# Fitting an antibody to a MarR family regulator

How does an antibody cover hydrophobic side chains without stranding the charges beside them? This site on a MarR family winged helix-turn-helix transcriptional regulator from Beijerinckiaceae mixes both, and polar groups that lose water need new partners.

Target: MTRNKQEAVRGDAAPRQRPKQPLFVPPVTISNETFWVDGRDDWLRETLYLMVLCLNQLHTFREAFGRAMDLTSPQFAVLMGTAYTQGVEGVSIGTLATHVHLAPTHVTTEVGRLIRLGLLQKRPNNEDRRSVLVRLSPQGEKAIRAVVPLVRSVNDQLFDSVTRDELQSILQFFRRFATNSEIALTRINSTKRPAKRRSAKTPD

Starting antibody Fv: VH: EVQLVQSGAEVKKPGASVKVSCKASGYTSIVYWIYWVRQAPGQGLEWIGEILILDGKTNFNEKFKSRATLTVDTSTSTAYLELSSLRSEDTAVYYCARILPIFYWGQGTLVTVSS VL: DIQMTQSPSSLSASVGDRVTITCKASQNIDDDLAWFQQKPGKAPKGLIRSASNLLSGVPSRFSGSGSGTDFTLTISSLQPEDFATYYCQQLSTDSSTFGQGTKVEIK

Predicted complex (target, then binder):
């Protein structure tokens, strides 16, 4: 906010009826003082806003990669996840769902769609007959090889000038943040009391 | 609607080359392969090779690798097959196709090689 | 290099007949096989993907079975529009091979 023209615009302008209000200084939003500078946590708040921006950008890239292959974003995520977790024998739905961070039922639906598209195939699970393994078909493998140069070109730009040490620190940060966010969500949910129940019920 | 439209029929002499075009329309994806397949009169289908529209990467049937050239013009979404050192047995209908995610075939291009 | 051998090379059948066409791969191709129909003067049309998956818009009288090396296309009750040549195709990561075709003619 600039104050270039404070009350200097008019030669005989009426005086202000009251003094300017002091600048609002927002309270800190974290107790750990190592994150404060001069009693402010602007650094933390900027970090949080940048994380939201980056999350939105990552979603945008996944949608773009999907469109390049005539796939939806979840289909692209499941296809890539299969490519990088299948190993020699294939990957279970449960393991795949954990890797791509989608509900197992959602992953089952997308796997079915990718099988109908000819990109994935099922295999028997010799170690657990109650489940099936999923792997790339030859056409799925071909599709992955085709899209990877596009993915690489985007990642090369995104990680330009990022050092190995920075990336390793970011990885450790996100592992901790993911764990802490689960705990924090539990705390938020525990501040909500069970249904606004009354202390006495109406008789039948 | 996805369509593959090929160039018109060609008549060539032995030893010449031919270039067949395959223009894709009706979709926005760029990560797909165009297959080239030929069919001699009264004969079956024979795979020649394939090209990735995104960057021009190719795979070939070894039978054709020394004589076939596959290219792509990404600005027009057009793939090209060029077959050199033509012989009479190269007389065939040449098809382009997109196999994934669903099967689309061009209308075919008759190439006749005669003296 | 994978070779695909179709049999028979031709057959004659009447409307209503059950028709069976086989395709044999020279090595294990799992279920990576497609079936196509081609009428004279026209481009091939897809019928089946992944050995047994019927494509959208294909009549239910068409079915495919098999895995590994031995595959079958079956037409349960032949219709007049089914007189055509049928091809199998294997699809690998960097190559493809067709069977030599099976011509189905009206008796």
């Amino acid at each position: 906010m600039t104050r270039n023209k404070q009350e200097a615009v008019r030669g005989d302008a009426a005086p202000r009826q009251r003094p300017k209000q002091p600048l609002f200084v927002p309270p800190v939003t974290i107790s750990n003082e190592t994150f404060w500078v001069d009693g402010r946590d602007d650094w933390l708040r900027e970090t949080l806003y940048l994380m939201v921006l980056c999350l939105n950008q990552l979603h945008t890239f996944r949608e773009a990669f999907g469109r390049a292959m005539d796939l939806t974003s979840p289909q692209f995520a499941v296809l890539m996840g299969t490519a990088y977790t299948q190993g020699v024998e294939g990957v279970s739905i449960g393991t795949l769902a954990t890797h791509v961070h989608l509900a197992p039922t959602h992953v089952t639906t997308e796997v079915g769609r990718l099988i109908r598209l000819g990109l994935l195939q099922k295999r028997p699970n010799n170690e657990d007959r109650r489940s099936v393994l999923v792997r790339l078909s030859p056409q799925g493998e071909k599709a992955i090889r085709a899209v990877v140069p596009l993915v690489r070109s985007v990642n090369d730009q995104l990680f330009d000038s990022v050092t190995r040490d920075e990336l390793q620190s970011i990885l450790q940060f996100f592992r901790r943040f993911a764990t802490n966010s689960e705990i924090a969500l539990t705390r938020i949910n525990s501040t909500k009391r069970p249904a606004k129940r009354r202390s006495a019920k109406t008789p039948d | 609607e996805v369509q593959l439209v090929q160039s018109g029929a060609e008549v060539k002499k032995p030893g010449a080359s031919v270039k067949v075009s395959c223009k894709a329309s009706g979709y926005t994806s760029i990560v797909y392969w165009i297959y080239w397949v030929r069919q001699a009169p009264g004969q079956g289908l024979e795979w020649i090779g394939e090209i990735l529209i995104l960057d021009g990467k190719t795979n070939f049937n070894e039978k054709f690798k020394s004589r076939a050239t596959l290219t792509v013009d990404t600005s027009t979404s057009t793939a090209y097959l060029e077959l050199s050192s033509l012989r009479s047995e190269d007389t065939a209908v040449y098809y382009c196709a997109r196999i994934l995610p669903i099967f689309y075939w061009g209308q075919g291009t008759l190439v006749t090689v005669s003296s | 290099d994978i070779q695909m051998t179709q049999s028979p090379s031709s057959l004659s059948a009447s409307v209503g007949d059950r028709v069976t066409i086989t395709c044999k791969a020279s090595q294990n191709i799992d279920d990576d096989l497609a079936w196509f129909q081609q009428k004279p003067g026209k481009a091939p049309k897809g019928l089946i993907r992944s050995a047994s998956n019927l494509l959208s818009g294909v009549p239910s009288r068409f079915s495919g079975s098999g895995s590994g090396t031995d595959f079958t296309l079956t037409i349960s009750s032949l219709q007049p529009e089914d007189f055509a040549t049928y091809y199998c195709q294997q699809l690998s990561t960097d190559s493809s091979t067709f069977g030599q075709g099976t011509k189905v003619e009206i008796k």

Nothing here has been tested at the bench: structures and binding effects alike are predictions. H: and L: mark the antibody's heavy and light chains, each numbered sequentially, and unprefixed residues belong to the target. Each design is built from and compared with the reference, the best design so far.

## 1. Light-chain contacts

Does the variant with L:D32->S, L:R49->G and L:T93->I lose affinity? No, predicted affinity is preserved, and the reference stays. Hydrogen bonds from L:D32 to Q121 and from L:R49 to the L117 backbone disappear. Perhaps in compensation, L:I93 trades P138 for contacts with E141 and K142, while L:N53 bonds to the I115 backbone.

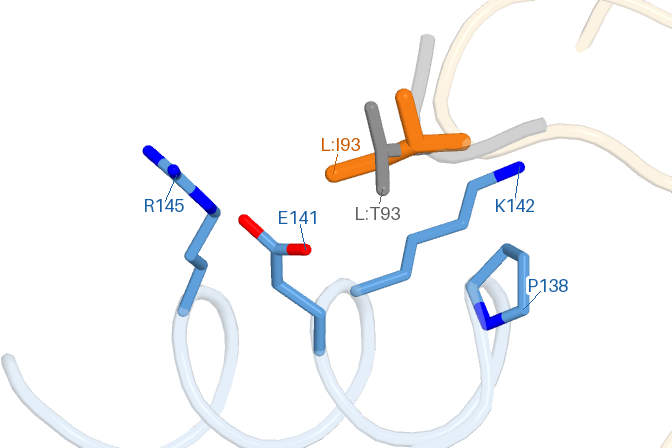
L:T93->I near P138, E141 and K142, with the old side chain gray, the new one orange and target residues blue. Here and below, any dashes link polar atoms that lie close in one sampled model; the text counts only contacts that most of the models share.

## 2. Valine in CDR-H3

Is H:L100->V favourable or unfavourable for binding? Unfavourable, by prediction. Leucine rests against Q139. The shorter valine may fit less well, but the variant cannot be placed reliably on the target.

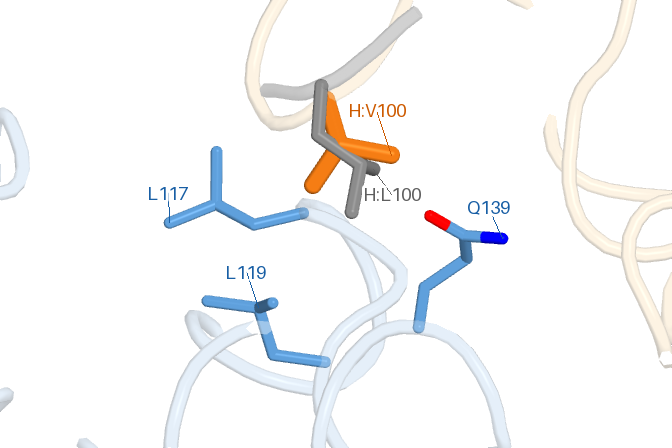
H:L100->V beside L117, L119 and Q139.

## 3. Exchanging polarity

Assume H:V31->E, H:L100->S, L:D32->V and L:N53->Y are introduced. Is binding predicted to drop? Yes, and the binding geometry becomes uncertain. H:V31 normally nestles among A68, M69, A146 and V147, probably a poor home for a charge, and L:V32 cannot make aspartate's side-chain bond to Q121. Neither effect is isolated.

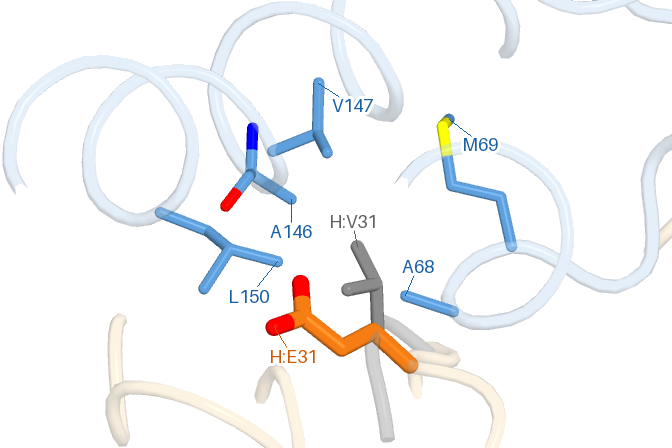
H:V31->E, overlaid on the reference pose, among A68, M69, A146 and V147.

## 4. Rings in two loops

Do H:I30->H, L:L91->F and L:S92->P cost affinity? Yes, predicted affinity falls. The original residues meet A68 and Q139, partly through backbone hydrogen bonds. Proline might distort CDR-L3, though no dependable structure emerges to show it.

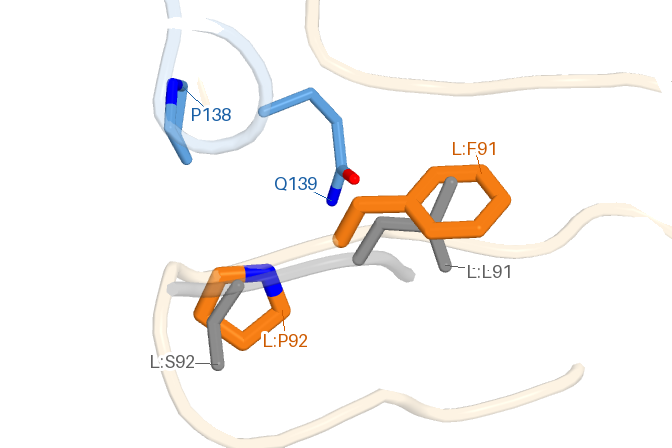
L:L91->F and L:S92->P beside P138 and Q139.

## 5. Isoleucine in CDR-H3

Would you call H:L100->I favourable or unfavourable? Favourable in the prediction, so this becomes the reference. Isoleucine keeps the Q139 contact and also reaches L119. Since valine branches similarly yet fares worse, length and shape probably matter together.

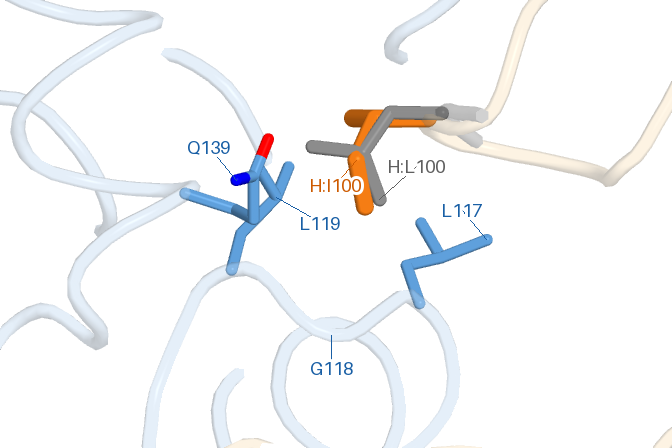
H:L100->I beside L119 and Q139.

## 6. Two heavy-chain loops

Suppose we introduce H:W33->Y, H:P101->I and H:I102->R. Is binding predicted to drop? No, it is predicted to rise, and all three carry forward.

H:Y33 retains tryptophan's contact with K142 and adds A146. H:I101 leaves D70 and L117 for L119, H:I100 shifts from L119 to K142, and H:R102 only grazes D70. Elsewhere, L:D94 gains a salt bridge to K142 and L:N53 a bond to the I115 backbone. Better enclosure of the lysine may help, but the credit belongs to the set.

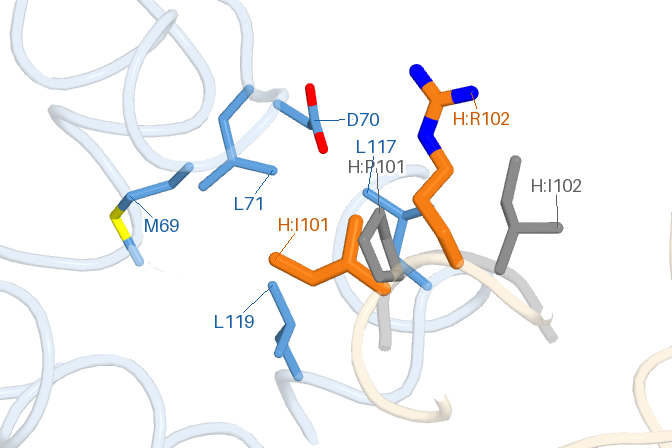
H:P101->I and H:I102->R near D70, L117 and L119.

## 7. A longer acid

Does the L:D30->E variant lose affinity? Yes, a loss is predicted. The longer side chain switches its salt bridge from R135 to R123. Although L:T93 gains contacts, L:D94 loses its bridge to K142, which may explain the cost.

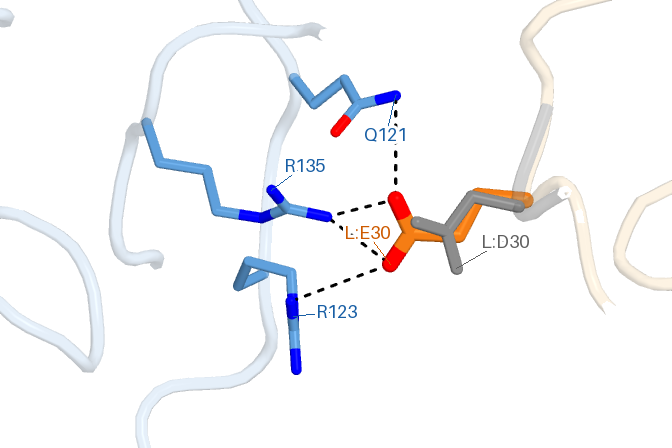
L:D30->E near R123 and R135.

## 8. Hydroxyls and an amide

Are H:Y33->F, H:I100->T, L:D32->N and L:S92->Y together favourable or unfavourable? Neither; they are computed to be neutral, and the reference stands. H:F33 keeps tyrosine's contacts, suggesting the hydroxyl is dispensable. H:T100 only brushes Q139, and the light chain's bonds to Q121 vanish, perhaps offset by L:Y92 settling against P138.

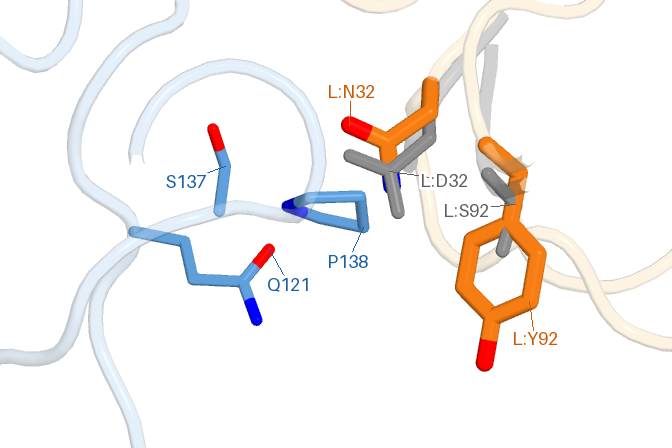
L:D32->N and L:S92->Y beside Q121 and P138.

## 9. Charge and bulk

Assume H:R98->H, H:I101->F and L:D30->K are made. Is binding predicted to drop? Yes, sharply, with no trustworthy arrangement of the complex. The mutations replace the salt-bridge partners of D70 and R135 and put a ring where isoleucine meets L119. Any of these could contribute.

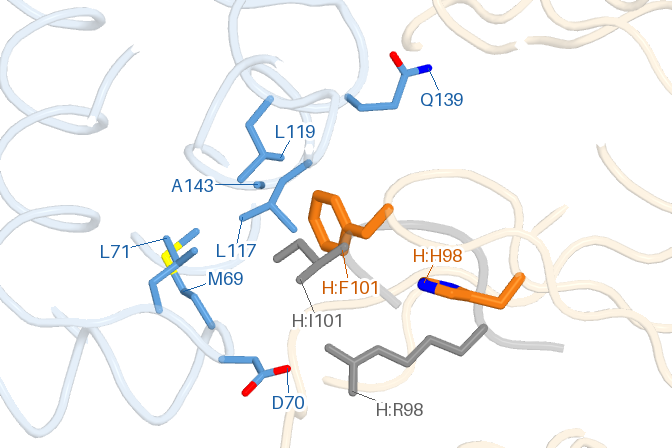
H:I101->F and H:R98->H near M69, D70 and L119.

## 10. The second loops

Does combining H:L54->F, L:S50->G and L:N53->R sacrifice affinity? Yes, modelled affinity declines. H:F54 sits more fully against P149 and L150, but L:G50 gives up a faint contact and L:R53 touches I115 without asparagine's hydrogen bond. The bridge from L:D94 to K142 also goes. These losses may outweigh the added packing.

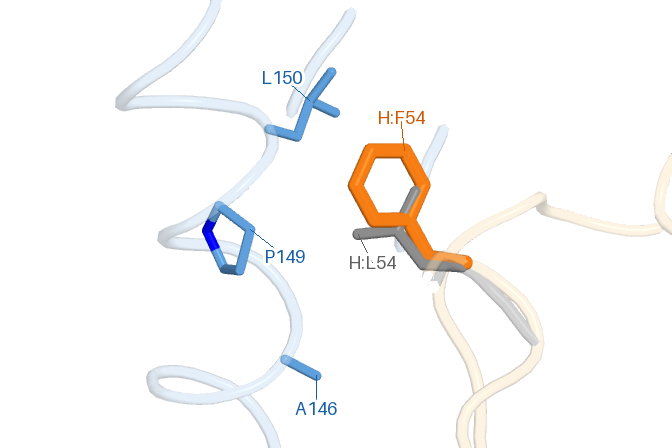
H:L54->F beside A146, P149 and L150.

## 11. Uncharged polar groups

Do H:L54->Y, L:D32->N and L:L91->T favour or disfavour binding? They are predicted to favour it, giving a new reference. H:Y54 lies against P149 and L150, which leucine only skims. L:N32 keeps the Q121 bond, and L:T91 still meets Q139. Nearby, H:V31 trades M69 for L150 while H:I101 picks up M69. The ring plausibly helps when the polar contacts survive, although it is never tested alone.

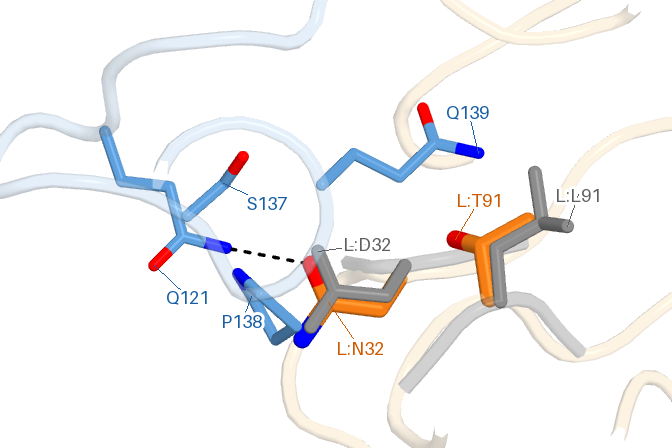
L:D32->N and L:L91->T near Q121, P138 and Q139.

## 12. Aliphatic replacements

Imagine H:S29->I, H:I100->L and H:R102->L. Is binding expected to drop? Yes, it is. H:L100 adds contact with A143, but the other two mutations give up hydrogen bonds to D70. H:I30 and H:V31 also lose their backbone bonds to A68, suggesting that CDR-H1 is unseated.

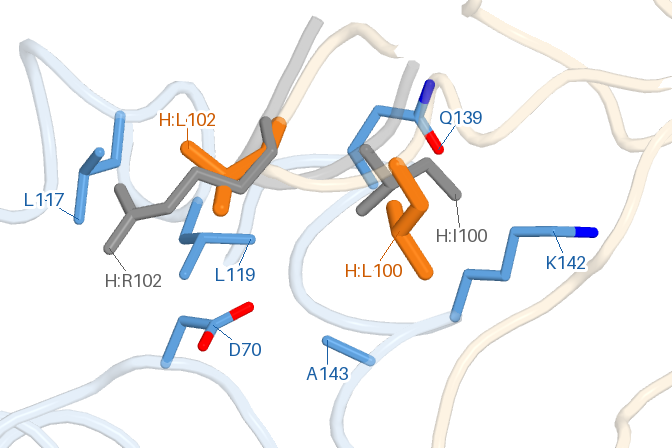
H:I100->L and H:R102->L near D70, Q139 and A143.

## 13. CDR-H2 and CDR-H3

Does the variant with H:I53->M, H:D55->N, H:I99->L and H:R102->I lose affinity? No, it gains predicted affinity and becomes the reference. H:L99 turns a marginal contact with Q139 into a hydrogen bond from its backbone. H:I102 leans on D70 in place of arginine's hydrogen bond, so that bond appears dispensable. H:M53 still lacks a steady contact and H:N55 still only grazes P149, so contacts explain little there.

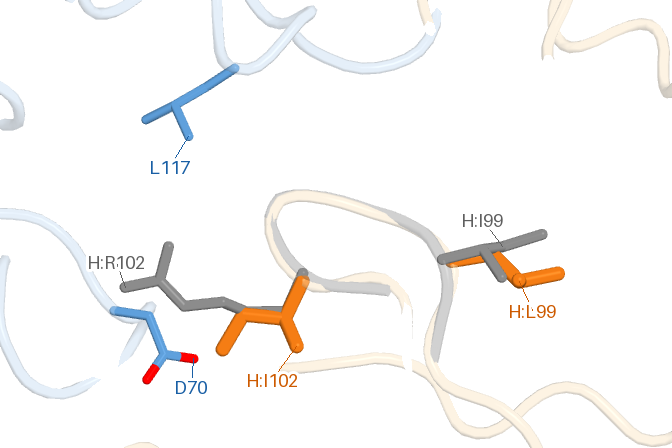
H:R102->I and H:I99->L, shown with D70 and L117.

## 14. Tyrosines out and in

Are H:Y33->I, H:Y35->Q, H:Y54->S and L:D30->Y favourable or unfavourable? Unfavourable, as computed. H:I33 keeps the ring's partners, but H:S54 exchanges P149 and L150 for a bond to the A146 backbone. K142 loses both its hydrogen bond from H:Y35 and its bridge to L:D94, a plausible penalty. L:Y30 scarcely reaches R123, replacing an aspartate that by now has no steady partner.

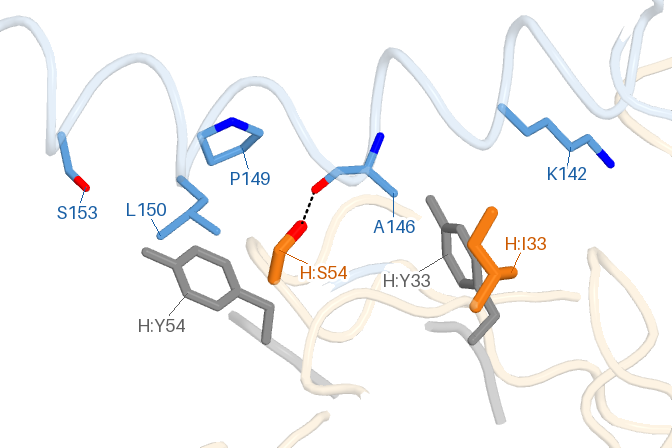
H:Y54->S and H:Y33->I near K142, A146, P149 and L150.

## What does this target want?

Design 13 is the best overall, predicted to bind far better than the start.

Its sequence: VH: EVQLVQSGAEVKKPGASVKVSCKASGYTSIVYYIYWVRQAPGQGLEWIGEILMYNGKTNFNEKFKSRATLTVDTSTSTAYLELSSLRSEDTAVYYCARLIIIFYWGQGTLVTVSS VL: DIQMTQSPSSLSASVGDRVTITCKASQNIDDNLAWFQQKPGKAPKGLIRSASNLLSGVPSRFSGSGSGTDFTLTISSLQPEDFATYYCQQTSTDSSTFGQGTKVEIK

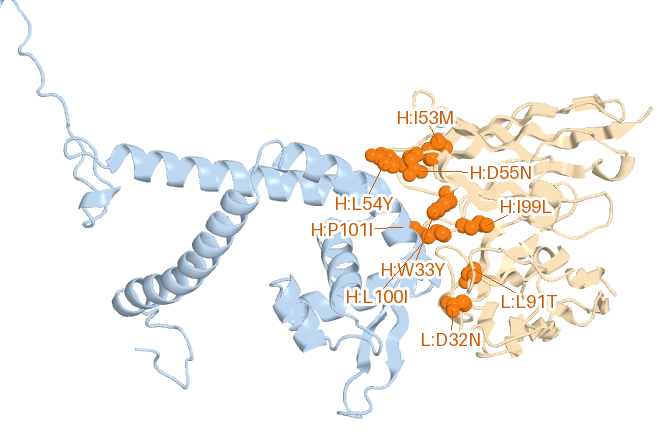
The final complex, with the target pale blue, the antibody pale orange and side chains that differ from the start as orange spheres.

The predictions favour hydrophobic packing framed by satisfied polar groups. H:V31 supplies a small nonpolar side chain against A146, V147 and L150, and H:Y54 a ring over P149 and L150. H:I101 covers M69, L71 and L119, while H:I100, the only gain isolated by a single mutation, meets Q139 and K142.

Around that packing, the favoured design pairs D70 with the positive H:R98 and the small polar H:S29, and A68 with the CDR-H1 backbone. K142 receives packing from H:Y33, a hydrogen bond from H:Y35, and acidic partners in H:E50 and L:D94. Polar light-chain residues bond to Q121 and the backbones of I115 and L117.

What should you avoid? The predictions disfavour valine at H:100 and glutamate at L:30. Less certainly, because the mutations come in groups, they argue against a charge at H:31, replacing H:R98, or adding packing at the expense of the A68 backbone bonds or the partners of K142.